# Editing a nanobody against a pentapeptide repeat protein

Target, a pentapeptide repeat-containing protein from Aurantimonadaceae (possibly one domain of it): MNFNVRPLAEARPPHEFDFEGAVLRTLDFTGINFTSANLKRTDARKTIFARVNFRNADLTGADLRGADLTGARNLTIEQLQSAVIDETTRLPDYIDRSKLTLAAAG

Starting binder, a 113-residue nanobody: QVQLQESGGGLVQAGGSLRLSCAASGNIFSGRSMGWYRQAPGKEREFVAAISWSGNTVYADSVKGRFTISRDNAKNTVYLQMNSLKPEDTAVYYCASGTPRYWGQGTQVTVSS

Here is the predicted structure of the unmutated complex.
Amino acid sequence: MNFNVRPLAEARPPHEFDFEGAVLRTLDFTGINFTSANLKRTDARKTIFARVNFRNADLTGADLRGADLTGARNLTIEQLQSAVIDETTRLPDYIDRSKLTLAAAG
Amino acid sequence: QVQLQESGGGLVQAGGSLRLSCAASGNIFSGRSMGWYRQAPGKEREFVAAISWSGNTVYADSVKGRFTISRDNAKNTVYLQMNSLKPEDTAVYYCASGTPRYWGQGTQVTVSS
Repeated sequence: MNFNVRPLAEARPPHEFDFEGAVLRTLDFTGINFTSANLKRTDARKTIFARVNFRNADLTGADLRGADLTGARNLTIEQLQSAVIDETTRLPDYIDRSKLTLAAAG
Repeated sequence: QVQLQESGGGLVQAGGSLRLSCAASGNIFSGRSMGWYRQAPGKEREFVAAISWSGNTVYADSVKGRFTISRDNAKNTVYLQMNSLKPEDTAVYYCASGTPRYWGQGTQVTVSS
């Protein structure tokens, strides 16, 4: 039995919203604050994320094909590269699409 | 069997109020965000509100200032206080744990003009 539990309070970043593996297809999250949200491996195809704040959110493996990210805030190239996107994914204006690898057609 | 149970829906005149409740089993409530969604006939299900375990809240723009989400962690229950109701709020309201992975059965809210 391991009793080495110190320090715990500083080691864990909070997950305000934990959606890992969830099916979010076609839901409308316009304007939601997803700071530090766990969105890993979500099925977020055609999900509306307009004006969503993605600061420190984890999008690893999230399927964003057809998703609407227009006006999304604090979204980075690194976050998008960790996710699945294609030509139908709508991106905020500050994202240089030429720096992204899109999902290949079947 | 039943992991989420909504209640409190009904018929109300425009401008009125309703309070929805959602009782959840502890395994899908503890440490998780909870949310309310709604679906009107012929429309896609839309997000209404969510509350994190720590009490942070987010709302769809269409309900800000009129709806308040809250939770009682000791009772594994989440609430939606709906004020200043409008006919466009008419829908089946669903409670969900963290994500729409676990849904309740839904409770009908009908707002007459």

The site lay in loops near the target's N-terminus. The binder's CDR2 gathered around target Glu16 and Phe17, while its framework residues Tyr37 and Phe47 covered a hydrophobic patch of target Leu27, Phe29 and Ile32.

All structures and binding outcomes here were computed, not measured. Each mutant was compared with its parent, the best design up to that point. Edited residues always belong to the binder, and numbering is sequential along each chain.

## Val58Leu + Pro100Gln

Val58 in CDR2 rested against target Phe17 and Ile32, while Pro100 in CDR3 had no lasting contact. The mutant's affinity was estimated to be higher than the starting design's, and it became the parent.

Leu58 reached target Phe17, Asn33 and Phe34, and Gln100 grazed target Val23. Binder Tyr37 gained packing on target Phe29, and binder Arg45 formed a backbone hydrogen bond with target Asp28, although binder Glu46 came near that same acid. A longer hydrophobic side chain or a backbone freed of proline could have helped; the edits were not separated.

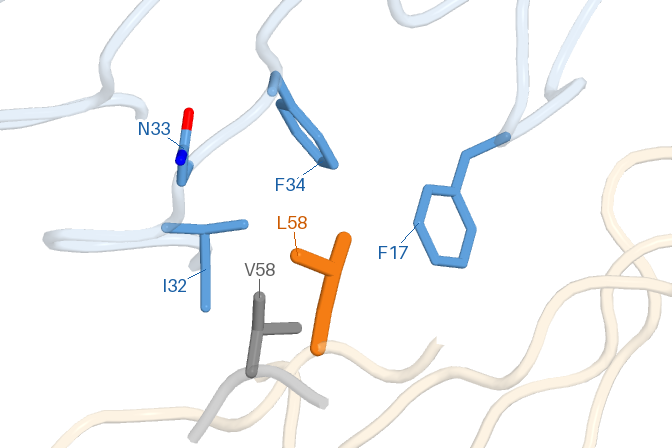
Val58Leu beside target Phe17, Ile32, Asn33 and Phe34, with the old side chain gray, the new one orange and target residues blue. Throughout, dashed lines are the polar contacts of just the one model drawn; the text follows the consensus of the predictions, so the two can differ.

## Ser52Ala + Thr57Ser + Arg101Asp

In CDR2, Ser52 hydrogen-bonded to target Glu16 and lay against target Phe17, which Thr57 brushed. Arg101 in CDR3 leaned on target Val23. The predicted effect on binding was strongly unfavorable, and the parent stayed.

The mutant could not be placed reliably, so no contacts explained the loss. An added carboxylate may have suited this acidic site poorly.

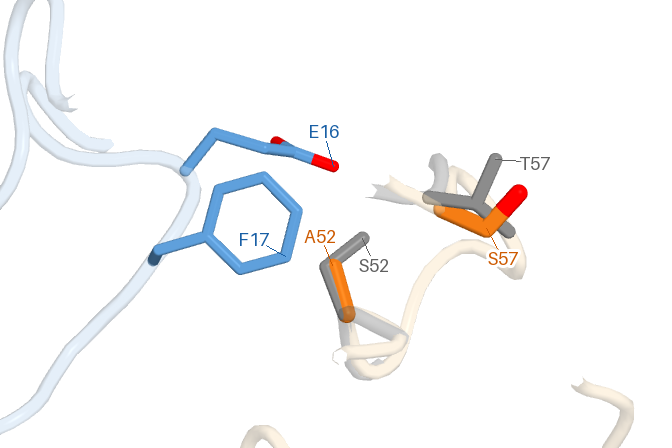
Ser52Ala and Thr57Ser laid onto the parent's pose, near target Glu16 and Phe17.

## Ser52Leu + Gly98Thr

Ser52 sat against target Glu16 and Phe17, and Gly98 in CDR3 skimmed target Asp18, Phe19 and Ala22. This mutant was modelled as a far worse binder than the parent and was dropped.

Leu52 kept the packing without the hydrogen bond. Thr98 bonded to the backbone of target Asp18 and met target Phe19, but framework contacts with target Asp28 and Phe29 were lost. Extra bulk at either position may have disturbed the binder's seating.

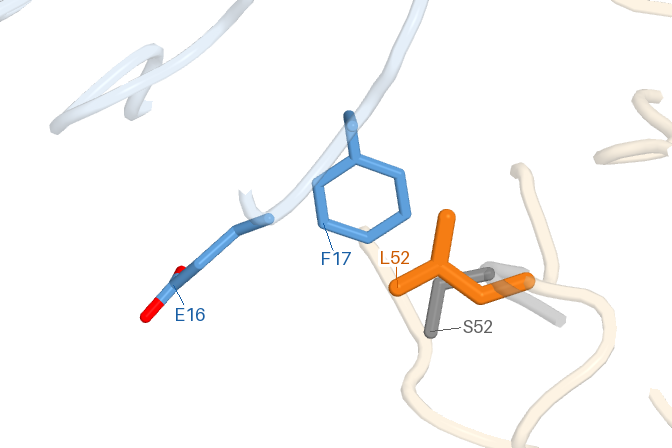
Ser52Leu with target Glu16 and Phe17.

## Asn56Ile

Asn56 in CDR2 lay against target Glu16 and hydrogen-bonded to it. With isoleucine there, binding was predicted to stay about flat, and the parent was retained.

Ile56 still touched target Glu16 but had no polar side chain to offer it. The hydrogen bond was apparently dispensable, or nonpolar packing made up for it.

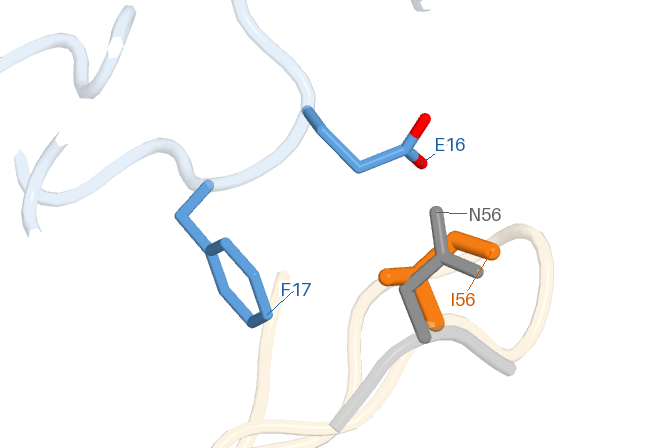
Asn56Ile with target Glu16 and Phe17.

## Ser33Gly + Thr57Lys

Ser33 in CDR1 lightly touched target Glu16, Phe17 and Asp18, and Thr57 grazed target Phe17. With both edits, the target was expected to be held much more weakly, so neither was kept.

Gly33 made no stable contact, Lys57 remained at the fringe, and binder Ser54 lost its hydrogen bond to target Glu16. Glycine may have loosened the loops around that acid, though the lysine could also have been responsible.

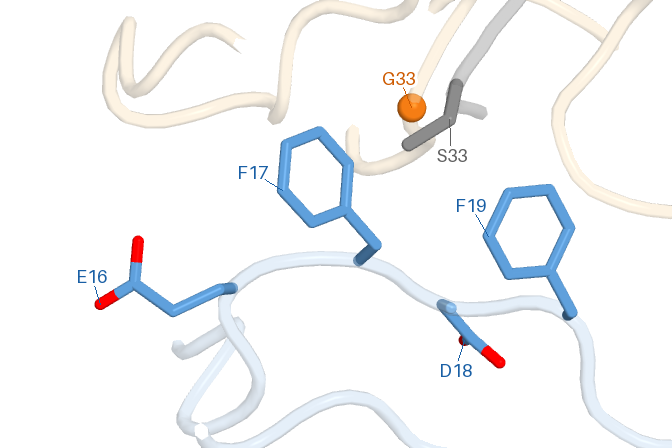
Ser33Gly with target Glu16, Phe17, Asp18 and Phe19.

## Asn56Asp + Arg101Glu

Asn56 bonded to target Glu16, and Arg101 rested on target Val23. The mutant's affinity was estimated to be lower than the parent's, and it was set aside.

Asp56 left target Glu16 and only brushed target Phe17, while Glu101 hardly reached target Val23. Binder Ser54 also lost its bond to target Glu16. Since isoleucine had been tolerated at position 56, repulsion between acids was a likelier cause than the missing amide, with either edit possibly contributing.

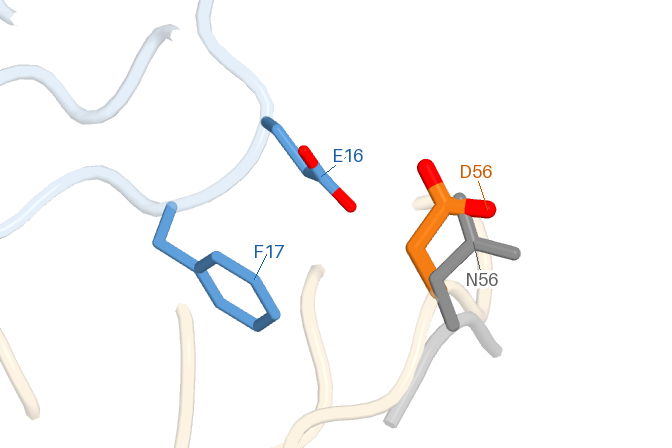
Asn56Asp with target Glu16 and Phe17.

## Ala50Val

Ala50 in CDR2 sat against the ring of target Phe17. The computed verdict on valine was unfavorable, and alanine stayed.

Val50 touched the same residue, so the contacts alone did not explain the decline. The space beside the ring probably fitted a methyl group better than a branched side chain.

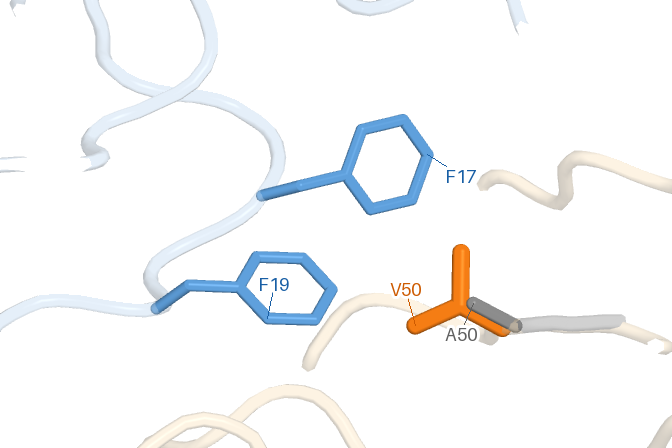
Ala50Val with target Phe17 and Phe19.

## Ala50Lys + Ile51Met + Gly98His

Ala50 supported target Phe17, Ile51 just reached it, and Gly98 skimmed target Asp18, Phe19 and Ala22. The mutant was predicted to be a worse binder than the parent and was not carried forward.

The binder shifted. Lys50 met target Phe19, Met51 had no regular partner and His98 made only glancing contacts. Binder Thr99 gained a backbone hydrogen bond with target Val23, but binder Ser54 let go of target Glu16. The larger side chains may have pushed CDR2 out of place.

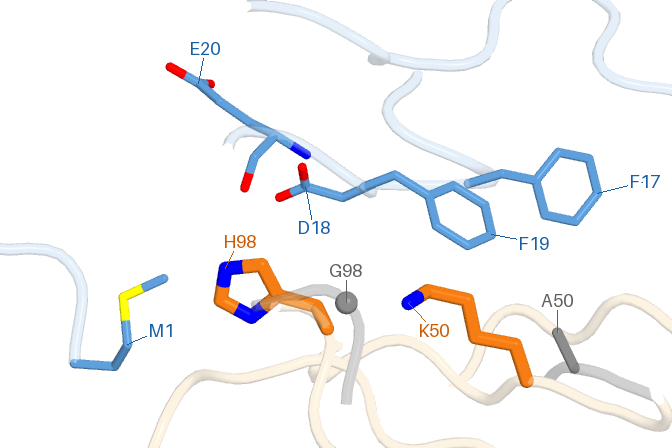
Gly98His and Ala50Lys with target Phe17, Asp18, Phe19 and Glu20.

## Ser52Tyr + Tyr59Phe + Arg101Phe

Ser52 contacted target Glu16 and Phe17, Tyr59 in CDR2 brushed target Ile32, and Arg101 lay on target Val23. With these edits applied, predicted binding fell sharply, and the parent stood.

No trustworthy pose emerged. Crowding by a ring at position 52 would agree with the Leu52 mutant, but neither substitution was tested alone.

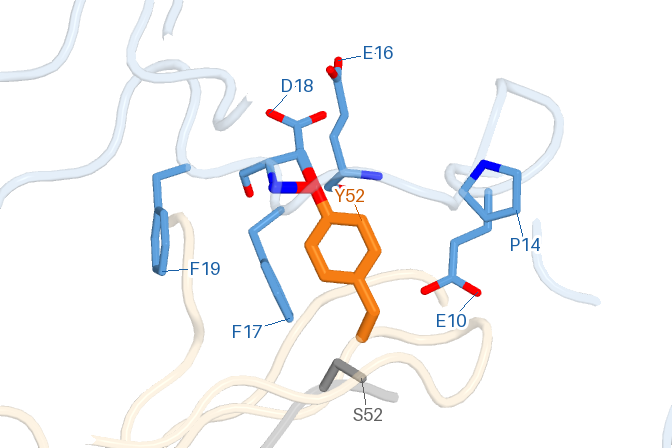
Ser52Tyr among target residues including Pro14, Glu16, Phe17 and Asp18.

## Arg32Met

Arg32 in CDR1 formed a salt bridge with target Asp18. With methionine in its place, the target was expected to be held more tightly, and this mutant became the parent.

Met32 itself had no persistent contact. Binder Thr99 now paired backbone to backbone with target Asp18, binder Asp61 formed a salt bridge with target Arg51, and binder Arg45 bonded to the backbone of target Val23 instead of Asp28. Binder Glu46 no longer sat near the like charge of target Asp28, and binder Tyr37 left target Phe29. Removing the arginine seemingly allowed an arrangement worth more than its salt bridge.

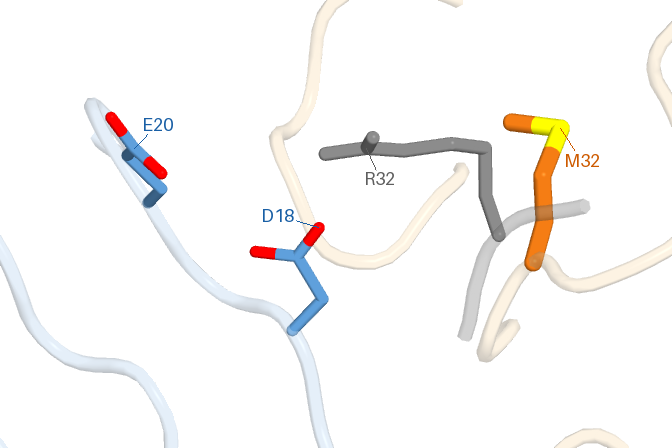
Arg32Met with target Asp18 and Glu20.

## Ser54Ala + Leu58Tyr + Gly98Ile

Ser54 in CDR2 bonded to target Glu16, Leu58 nestled among target Phe17, Phe19, Ile32 and Phe34, and Gly98 grazed target Asp18, Phe19 and Ala22. The mutant's estimated affinity was far below the parent's, and it was discarded.

Its placement was too uncertain to read contacts from. Loss of the serine hydroxyl and crowding at positions 58 or 98 were all plausible causes.

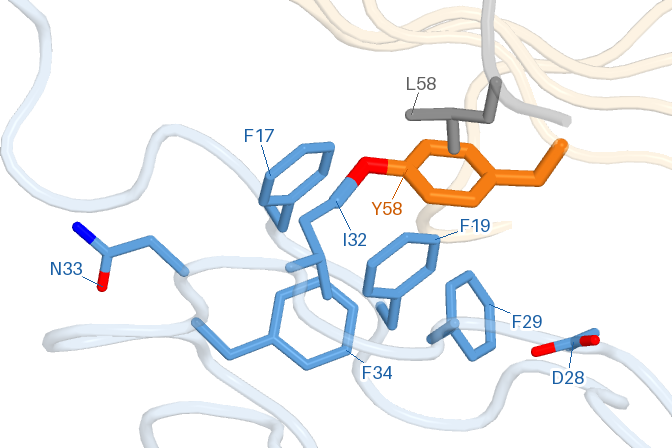
Leu58Tyr among target residues including Phe17, Phe19, Ile32 and Phe34.

## Ala50Tyr + Leu58Tyr

Ala50 and Leu58 both touched target Phe17, with the leucine also reaching target Phe19, Ile32 and Phe34. The prediction for the pair was strongly unfavorable, leaving the parent unchanged.

Again there was no dependable pose. As even valine had been disfavored at position 50, two aromatic rings probably overfilled the space around target Phe17.

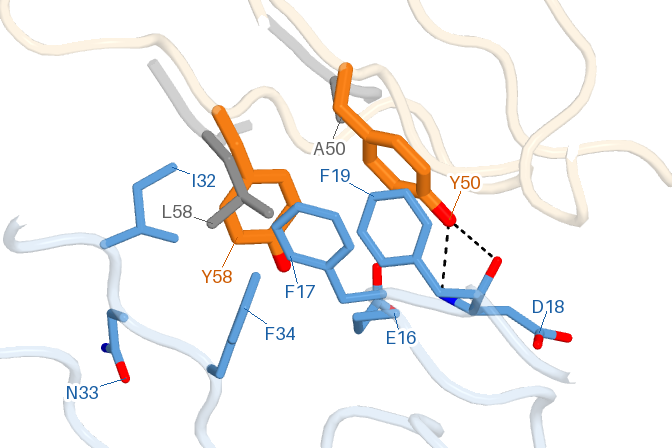
Leu58Tyr and Ala50Tyr with target Phe17, Phe19, Ile32 and Phe34.

## Ser54Met

The hydroxyl of Ser54 hydrogen-bonded to target Glu16. The methionine mutant was modelled as a much worse binder than the parent, so serine stayed.

Met54 found no stable partner. Binder Leu58 picked up target Asn33, but the links from binder Arg45 to target Val23 and from binder Asp61 to target Arg51 disappeared. This lone edit suggested that a small hydrogen-bond donor at position 54 helped to position the wider interface.

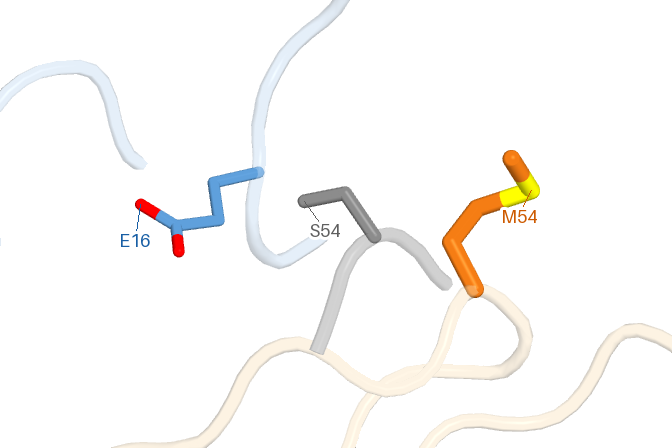
Ser54Met with target Glu16.

## Ile51Pro + Leu58Val

Ile51 only brushed target Phe17, whereas Leu58 sat among target Phe17, Phe19, Ile32 and Phe34. With both edits, binding was predicted to drop steeply, and the mutant was rejected.

No reliable complex was obtained. Proline lacks a backbone NH and may have distorted the strand leading into CDR2, although its effect was not isolated.

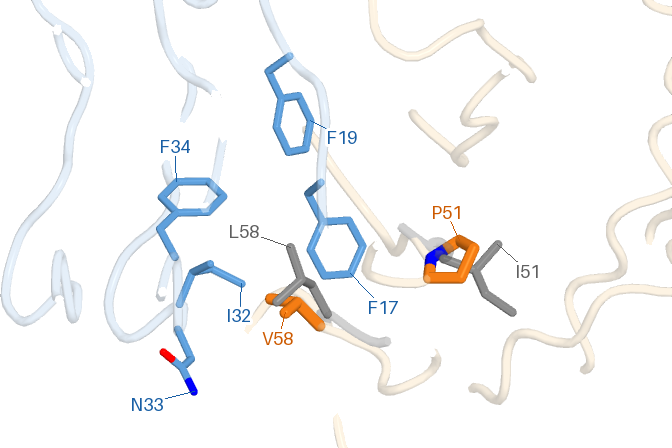
Leu58Val and Ile51Pro laid onto the parent's pose, near target Phe17, Phe19, Ile32 and Phe34.

## Ser54Gly + Leu58Val + Gln100Thr

Ser54 bonded to target Glu16, and Leu58 occupied the hydrophobic cluster around target Phe17. Gln100 rested on target Ala22 and bonded to the backbone of target Val23. The mutant was expected to hold the target far more weakly and was not adopted.

The pose shifted, Gly54 lost contact, and binder Ser52 also lost its bond to target Glu16. Val58 touched target Phe17, Ile32 and Asn33, and Thr100 kept the backbone bond. Losing the grip on target Glu16 was a likely cause, in line with Ser54Met.

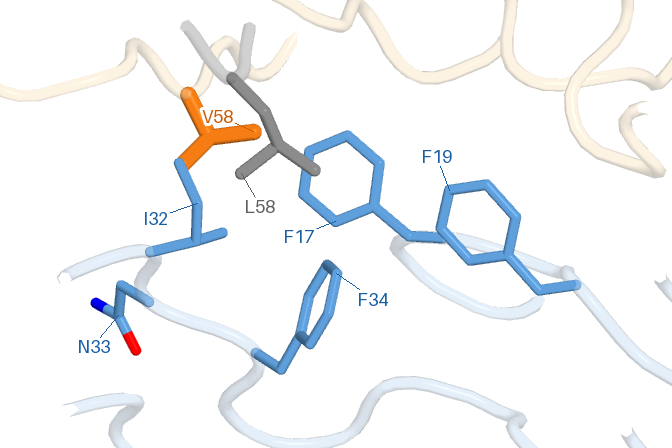
Leu58Val with target Phe17, Phe19, Ile32, Asn33 and Phe34.

## Phe29Leu + Ser52Ala + Leu58Val

The binder's Phe29, in CDR1, had no lasting target contact. Ser52 bonded to target Glu16 and touched target Phe17, and Leu58 met target Phe17, Phe19, Ile32 and Phe34. The mutant's affinity was estimated to be higher than the parent's, and all three edits were kept.

Leu29 stayed off the target, Ala52 packed against target Glu16 and Phe17 without a hydrogen bond, and Val58 touched target Phe17 and Ile32. These reduced contacts did not explain the gain. Both Ser52Ala and Leu58Val had appeared in poorly faring mutants, which suggested that their companion edits or a different parent had been responsible there.

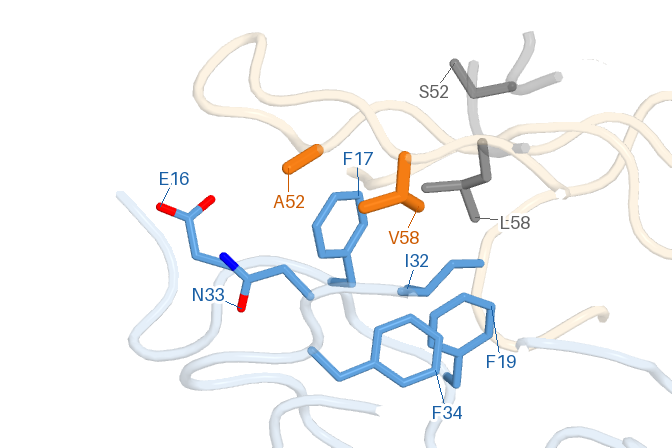
Leu58Val and Ser52Ala with target Glu16, Phe17, Phe19, Ile32 and Phe34.

## Gly26Met + Trp53Glu + Thr57Phe

Gly26 in CDR1 had no regular target partner, Trp53 in CDR2 lay against target Arg12 and Pro13, and Thr57 grazed target Phe17. The computed effect on binding was strongly unfavorable, and the parent was kept.

The binder took a different pose, with neither Met26 nor Glu53 engaged. Phe57 lay along target Pro14, His15 and Glu16, making backbone hydrogen bonds with target His15 and Phe17. Those contacts may have come at the cost of the original fit, including the tryptophan's broad packing surface.

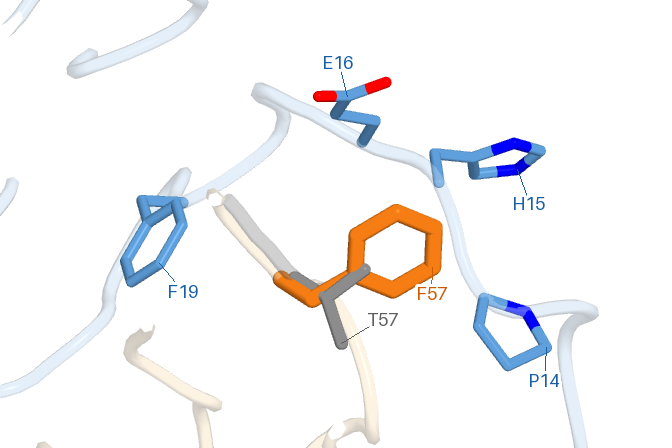
Thr57Phe near target Pro14, His15, Glu16 and Phe19, with the parent laid onto the new pose.

## Phe29Leu + Arg32Met + Ser52Ala + Pro100Gln

The best design overall carried these four net edits, position 58 having returned to valine. It was predicted to bind far better than the starting design, and its interface was modelled with confidence.

Final sequence: QVQLQESGGGLVQAGGSLRLSCAASGNILSGMSMGWYRQAPGKEREFVAAIAWSGNTVYADSVKGRFTISRDNAKNTVYLQMNSLKPEDTAVYYCASGTQRYWGQGTQVTVSS

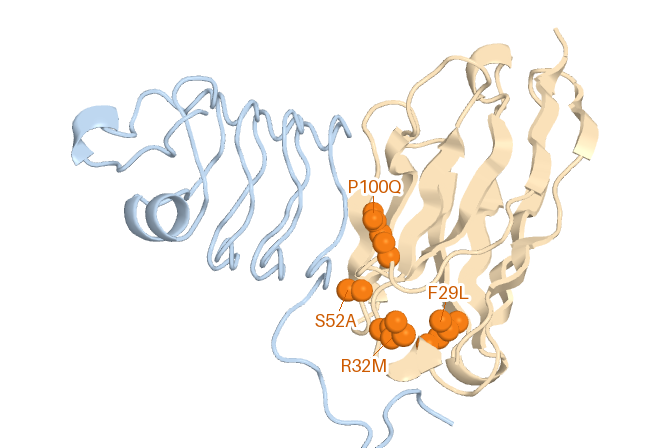
The whole final complex, with the target pale blue, the binder pale orange and side chains that differ from the start as orange spheres.

## What the target wanted from a binder

The predictions favored a compact surface around target Glu16 and Phe17. On the binder, that meant alanine at 50, alanine or serine at 52, and valine or leucine at 58. Binder Ser54 appeared to be the key donor to target Glu16, whereas position 56 accepted asparagine or isoleucine.

The favored design also bonded to the target's backbone, through binder Ser33 and Thr99 at target Asp18 and binder Arg45 and Gln100 at target Val23. At binder position 32, methionine was preferred over a salt-bridging arginine. Binder Trp53 covered target Arg12 and Pro13, and binder Tyr37 and Phe47 covered target Leu27, Phe29 and Ile32, though none of these binder aromatics was tested alone.

The predictions argued most directly against enlarging binder Ala50 or replacing Ser54. Combined edits also cautioned against bulk at binder positions 52 and 98, tyrosine at 58, proline at 51, and acidic side chains at 53, 56 or 101 facing this already acidic site.